# Reading mutations in a minibinder against an AraC family protein

The target is an AraC family ligand binding domain-containing protein from Alcaligenaceae, possibly one domain of it: MPASQFVMSRSVLAGVQAVAARSGRAFARHTHDQYGIGVMRHGAQASHSGRGRVEAGPGQVITVNPGEVHDGAPIGGERAWQMLYLDPAVVADAADALPAASGFEFEHPVMDAPALAADLLALYALAVGGGDALARDVLLARVLARAGGLARAEPAPGGASPPKPQSRAQIDHPPPPPHPPAPPPQKTPRAPPPRGARRGPPPG

The starting design is an 80-residue minibinder: MSKKNPSVFAFDGGVILVDEDATEEEKEELVELLKEAGYKDVELEDGEIYFEPDSNSIYKPKKVEKDGKIYFIPIPIDED

This is the structural model for those sequences.
Amino acid sequence: MPASQFVMSRSVLAGVQAVAARSGRAFARHTHDQYGIGVMRHGAQASHSGRGRVEAGPGQVITVNPGEVHDGAPIGGERAWQMLYLDPAVVADAADALPAASGFEFEHPVMDAPALAADLLALYALAVGGGDALARDVLLARVLARAGGLARAEPAPGGASPPKPQSRAQIDHPPPPPHPPAPPPQKTPRAPPPRGARRGPPPG
Amino acid sequence: MSKKNPSVFAFDGGVILVDEDATEEEKEELVELLKEAGYKDVELEDGEIYFEPDSNSIYKPKKVEKDGKIYFIPIPIDED
Repeated sequence: MPASQFVMSRSVLAGVQAVAARSGRAFARHTHDQYGIGVMRHGAQASHSGRGRVEAGPGQVITVNPGEVHDGAPIGGERAWQMLYLDPAVVADAADALPAASGFEFEHPVMDAPALAADLLALYALAVGGGDALARDVLLARVLARAGGLARAEPAPGGASPPKPQSRAQIDHPPPPPHPPAPPPQKTPRAPPPRGARRGPPPG
Repeated sequence: MSKKNPSVFAFDGGVILVDEDATEEEKEELVELLKEAGYKDVELEDGEIYFEPDSNSIYKPKKVEKDGKIYFIPIPIDED
């Protein structure tokens, strides 16, 4: 019913944020210090990041590494996704039990990985709704292992081409393709404030 | 167990994500933090915060902690 909806839910897991979103809006370039991993639910998105340009459709897993500049634009209309943002300390603690190299990173910005998507949605539900803390910790570790293990076991034909360029900082955020000036945000028409309350905030 | 870390994660689309349980006071604080960060025309309507981002900027959330609450304010960063 609403044209755009963004819902951030407080997670019962410290250092984890859960976001469910539905939007036809293009997002300008941004970065954050958290890892991001999510599932496209409906529609499709094109994005550009330090790992290249990709497209993601329903059921696919999307990832973002810390510090990675990225954007997103809808393909053919509104898209929806569910996303977990993970503090680096949370990932480091969970990945310590994995045979990961120092500095965990997701290898692929988009993966066609139904089992990982299912685990991620289960973890999302535990992050929002609560549940057994050990089950949450185990599931987080499994999501991280699958995101790395699946990428290593089955390289995607599109984005996962030759060996990953380690320590090649050549991807220094080349200018993205031209995009229109940021579209105006979705504006709610401002209703006059006829409800007897002044619209201006009281001086604080 | 009560909610521990109310968080606002900022998007650079003119939409700031607000915790679904955020109080009106928390939302007003977020608006003030955005104004302090230099954003103009910041509005809070129906649980959404509107502002006009610069399309030539890259945005990064800055964590601000106040009264046990965590806010993420989008800050433009220099691209070199």

The binder starts across two patches. Its V15, L17, D19 and E20 lie around the target's strand residues F6 to M8 and nearby R10, while its fifth strand, including I58 to P61, follows the target's loop from R29 to D33.

Every structure and binding effect here is predicted by computation, not measured. Each trial mutates the parent sequence, meaning the best binder so far.

## D12V+Y59D

D12, in strand 1, grazes target F27 and H30, and Y59 forms backbone hydrogen bonds with target R29 and T31. Is this variant going to bind worse?

Yes, it is predicted to, and the parent sequence stays. No reliable pose emerges, so contacts cannot explain why.

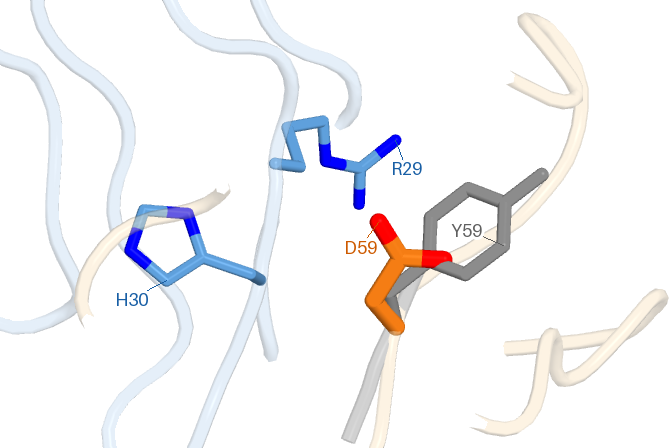
Y59D overlaid on the earlier pose near target R29 and H30, with the old side chain gray, the new orange and target residues blue. Dashes in these pictures mark polar contacts in a single prediction; some don't hold up in repeat predictions, and the text doesn't count them.

## K3Y+K60L

Loop residue K3 has no steady contact, while K60 rests on target T31 and forms a salt bridge with target D33. Is this pair affinity-enhancing, reducing or neutral?

Affinity-reducing, by prediction, so it is dropped. The variant cannot be placed confidently. Leucine cannot form the salt bridge, which may matter, though K3Y could contribute.

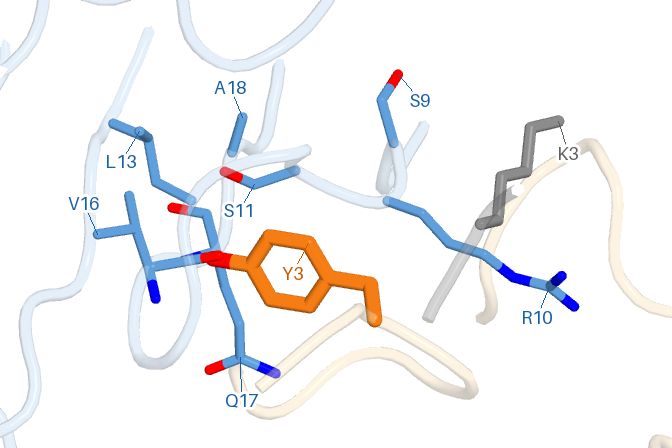
K3Y overlaid on the earlier pose, with target S9, R10 and Q17.

## D12V+D46N

D12 only brushes target F27 and H30, and loop residue D46 has no steady partner. Any binding benefit here?

Yes, a predicted benefit, and both mutations are kept. V12 brushes the same rings, and N46 grazes target S4. In a shifted pose, binder E20 hydrogen-bonds to target S9, and binder E48 to the backbone of target F6. The gain may come from this repositioning.

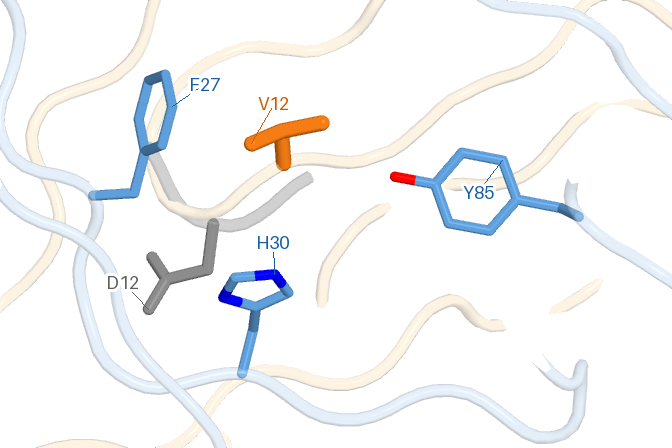
D12V with target F27, H30 and Y85, the old binder overlaid on the new pose.

## L17M+S55P

L17, in strand 2, sits against target F6 and V19, while loop residue S55 makes no lasting contact. Does this pair improve or worsen binding?

It worsens predicted binding and is set aside. There is no dependable pose to inspect. Proline may restrict the loop unfavorably, but its effect is not isolated.

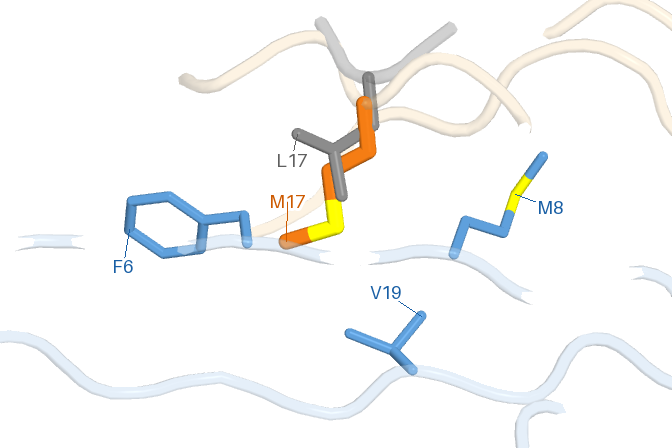
L17M with target F6, M8 and V19.

## D19F+E48T

Loop residue D19 now lies against target M8. E48, in strand 4, contacts target Q5 and F6, hydrogen-bonding to the latter's backbone. Will this variant bind worse?

No, it is expected to bind better, and it becomes the parent sequence. The pose shifts, F19 spreads over target M8, S9, R10 and Q17, and T48 retains contact with target F6. Binder V15 also meets target F27, and binder D21 target R10. A broad ring plausibly covers this surface better than aspartate, though T48 may share the credit.

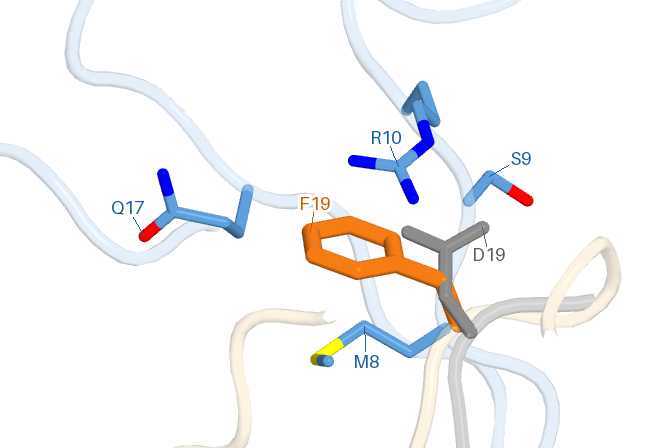
D19F with target M8, S9, R10 and Q17.

## M1D+V18F

Terminal M1 has no steady contact, and V18, in strand 2, just reaches target M8. How would you categorise the effect on affinity?

As a predicted reduction, so neither is kept. The pose moves, but D1 remains unengaged and F18 still only grazes target M8. The contacts leave the loss unexplained.

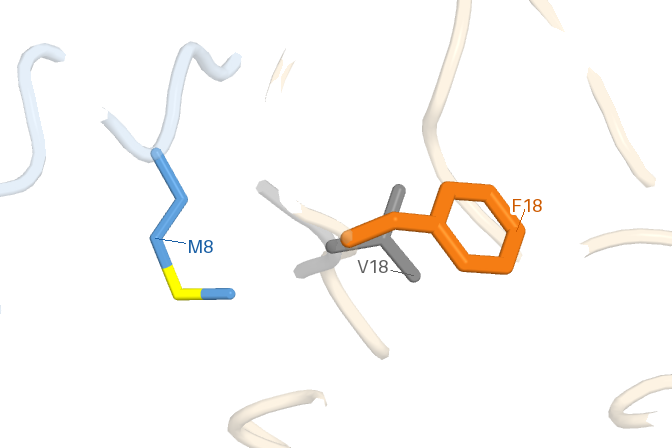
V18F with target M8, the old binder overlaid on the new pose.

## V15A+Y59F

V15, in strand 2, nestles against target F6 and F27, while Y59 pairs its backbone with target R29 and T31. Is there any benefit?

None. The pair is a predicted liability and is discarded. In the altered pose, F59 keeps the backbone bonds, but A15 merely skims target F27. Alanine is probably too short to span these rings, although Y59F may also cost something.

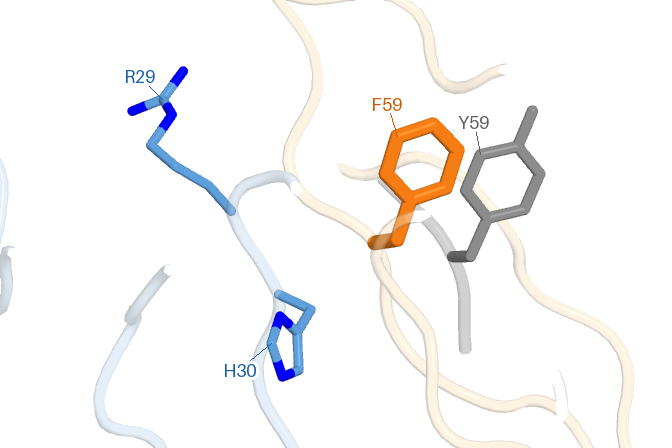
Y59F with target R29 and H30.

## F19L+Y59F

F19 covers target M8, S9, R10 and Q17, and Y59 holds its backbone pairing. Can you tell whether binding improves or worsens?

It worsens in the model, leaving the parent sequence unchanged. The binder shifts, L19 engages only target M8 and R10, and binder D21 loses target R10. F59 preserves the pairing. Reduced coverage is a likely cause, but Y59F is again a possible contributor.

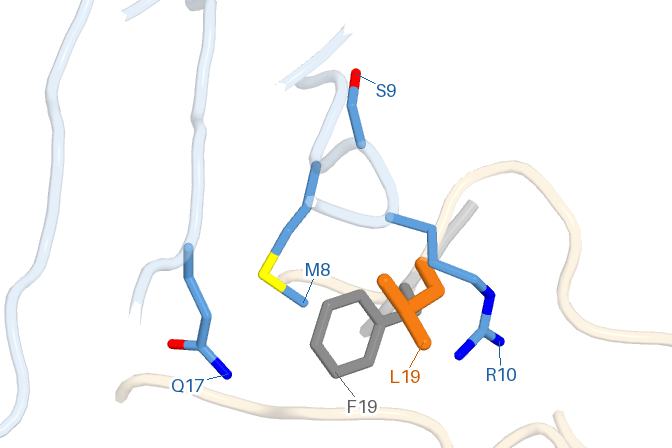
F19L with target M8, S9, R10 and Q17.

## L17M+Y59D

L17 now touches target F6, M8 and V19, and Y59 bonds to the backbone of target R29 and T31. Is this variant going to bind worse?

No, better by prediction, and both carry forward. M17 contacts target F6 and V19, while D59 keeps the backbone bonds and adds target H30, a plausible partner for a carboxylate. As the pose adjusts, the backbones of binder P6 and G13 hydrogen-bond to target R10 and H30 respectively, though some packing elsewhere is lost. Both mutations appear in earlier losing pairs, so context evidently matters.

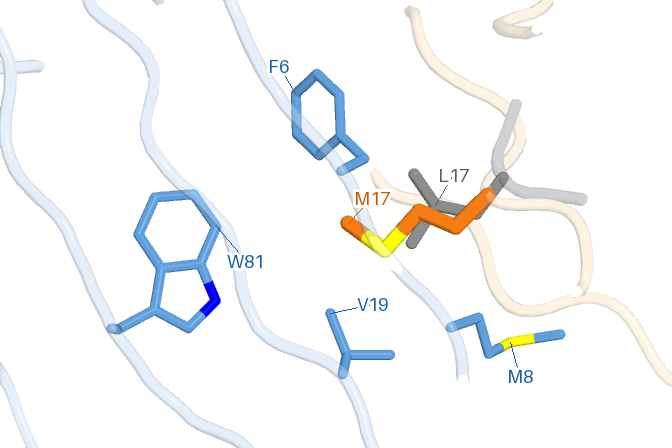
L17M with target F6, M8, V19 and W81.

## F9A+I16V

F9, in strand 1, leans on target M8, and I16, in strand 2, has no steady contact. Does trimming both enhance affinity, reduce it or leave it alone?

It enhances computed affinity, giving a new parent sequence. A9 lightly touches target M8 and Q17, and V16 stays unengaged. No new packing explains the gain, though less bulk might ease crowding.

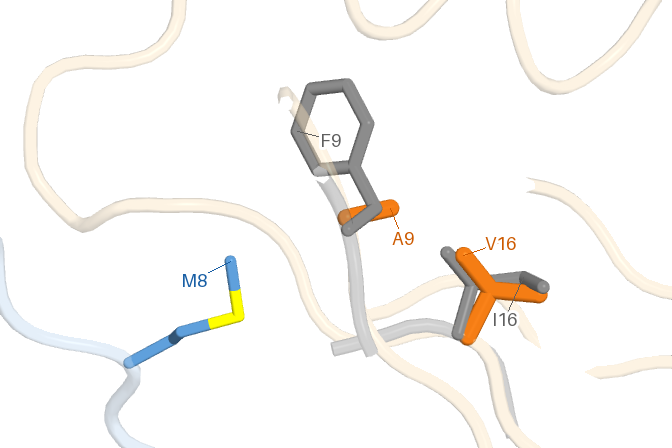
F9A+I16V with target M8, the old binder overlaid on the new pose.

## F11R+E43Q

F11, in strand 1, rests against target H30, while E43, in strand 3, has no lasting partner. Does binding stand to gain?

No. This is a large predicted liability and is rejected. R11 only brushes target H32 in a shifted pose, although binder F19 picks up target Q17. Losing the aromatic contact with histidine seems the likeliest cause.

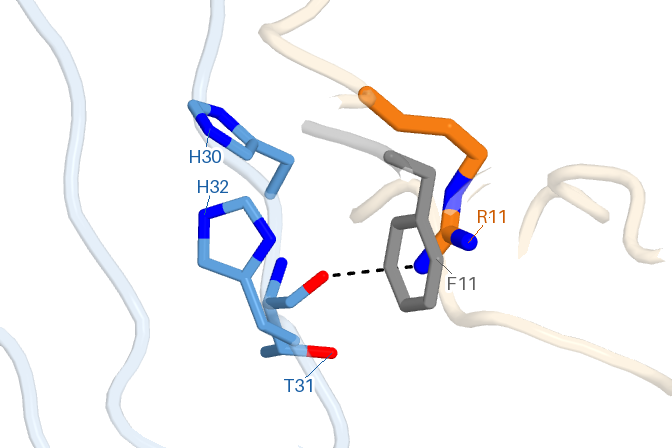
F11R with target H30, T31 and H32.

## A10V+E29I

A10, in strand 1, skims target M8 and Q17, and E29, in the helix, makes no steady contact. Does binding improve or worsen?

Neither; the prediction looks neutral, and the parent sequence stands. V10 fits against target M8, Q17 and Y85, binder Y50 reaches target F6, and I29 remains unengaged. Extra contact need not strengthen predicted binding.

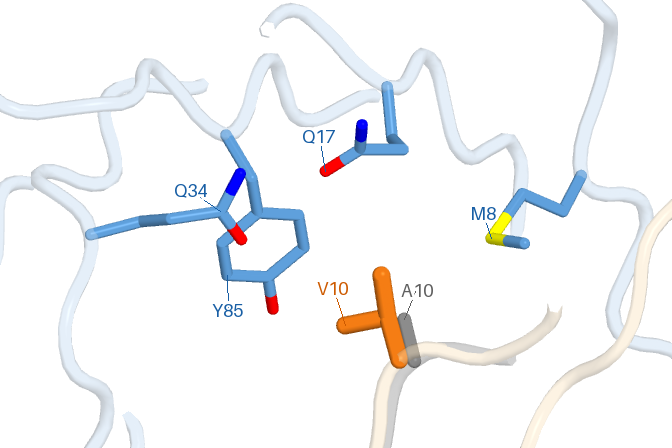
A10V with target M8, Q17, Q34 and Y85.

## D21T+I58H

Loop residue D21 forms a salt bridge with target R10, and I58 tucks against target R29, H30 and V69. Is this pair enhancing, reducing or neutral?

Strongly affinity-reducing in the model, so it is dropped. T21 loses steady contact and H58 scarcely reaches target R29. The pose shifts, and binder F11 and D59 stop packing against target H30. Both the lost charge and the lost hydrophobic anchor could be responsible.

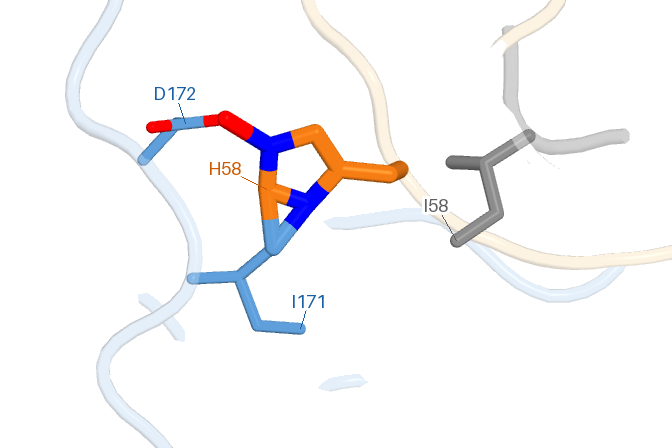
I58H with target I171 and D172, the old binder overlaid on the new pose.

## G13N+P61I

Loop residue G13 hydrogen-bonds through its backbone to target A28 and H30, and P61 lies against target T31, H32 and D33. Any benefit from replacing them?

None. Predicted binding is far worse, and neither is retained. N13 contacts target F27 and hydrogen-bonds to target H30, while I61 bonds to target T31's backbone and touches target H32. Yet the bond to target A28 disappears, as does binder E20's to target M8. Glycine's flexibility and proline's rigidity may support a pose that these replacements disturb.

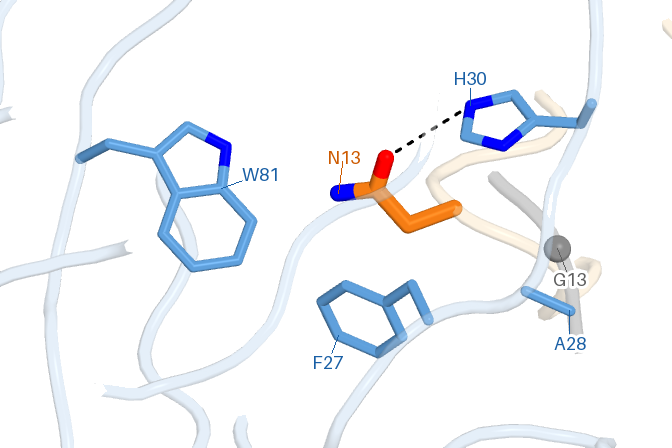
G13N with target F27, A28, H30 and W81.

## F11L+F19W

F11 meets target H30, and F19 covers target M8, S9 and R10. Will binding improve or worsen?

It is predicted to worsen greatly, so the parent sequence stays. W19 keeps the same partners, but L11 only grazes target H30 and H32, and binder D59 and P61 lose contacts along that loop as the pose moves. This again suggests that F11's ring matters, although tryptophan's bulk may contribute.

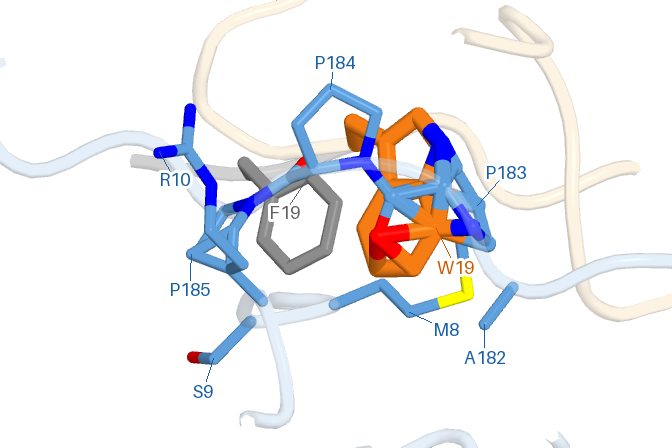
F19W with target M8, S9, R10 and A182 to P185.

## The resulting design and what the target wants

The best design comes from the F9A+I16V trial and carries F9A+D12V+I16V+L17M+D19F+D46N+E48T+Y59D. It has a confidently modelled interface and is predicted to bind far better than the start.

Its sequence is: MSKKNPSVAAFVGGVVMVFEDATEEEKEELVELLKEAGYKDVELENGTIYFEPDSNSIDKPKKVEKDGKIYFIPIPIDED

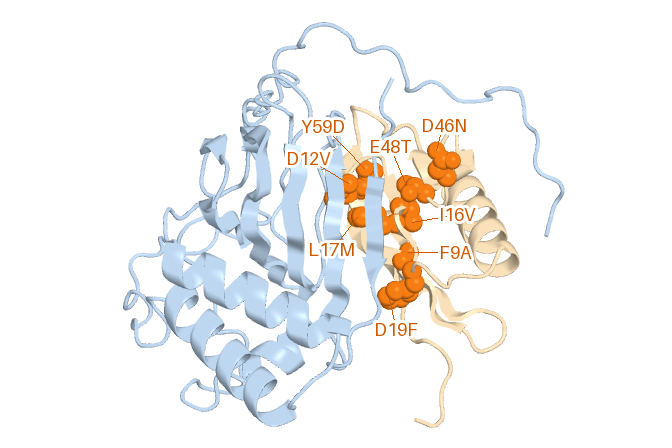
The final complex, with the target pale blue, the binder pale orange and side chains that differ from the start as orange spheres.

Around the target's strands, the predictions favor hydrophobic cover: binder V15 against target F6 and F27, M17 against target F6 and V19, and phenylalanine at 19 across target M8 to R10. Beside these, binder E20 supplies backbone pairing with target M8, and acidic D21 meets target R10.

Along the target's loop from F27 to D33, they favor a binder with an aromatic ring at 11, valine at 12, glycine at 13, hydrophobic isoleucine at 58 and proline at 61. Binder D59 pairs with the target's backbone, and binder E79 offers an acid to target R29.

The predictions argue against shrinking binder position 15, substituting leucine or tryptophan at 19, removing the charge at 21, or replacing F11, G13, I58 or P61. Because every mutation is tested with a partner, each of these preferences remains an inference.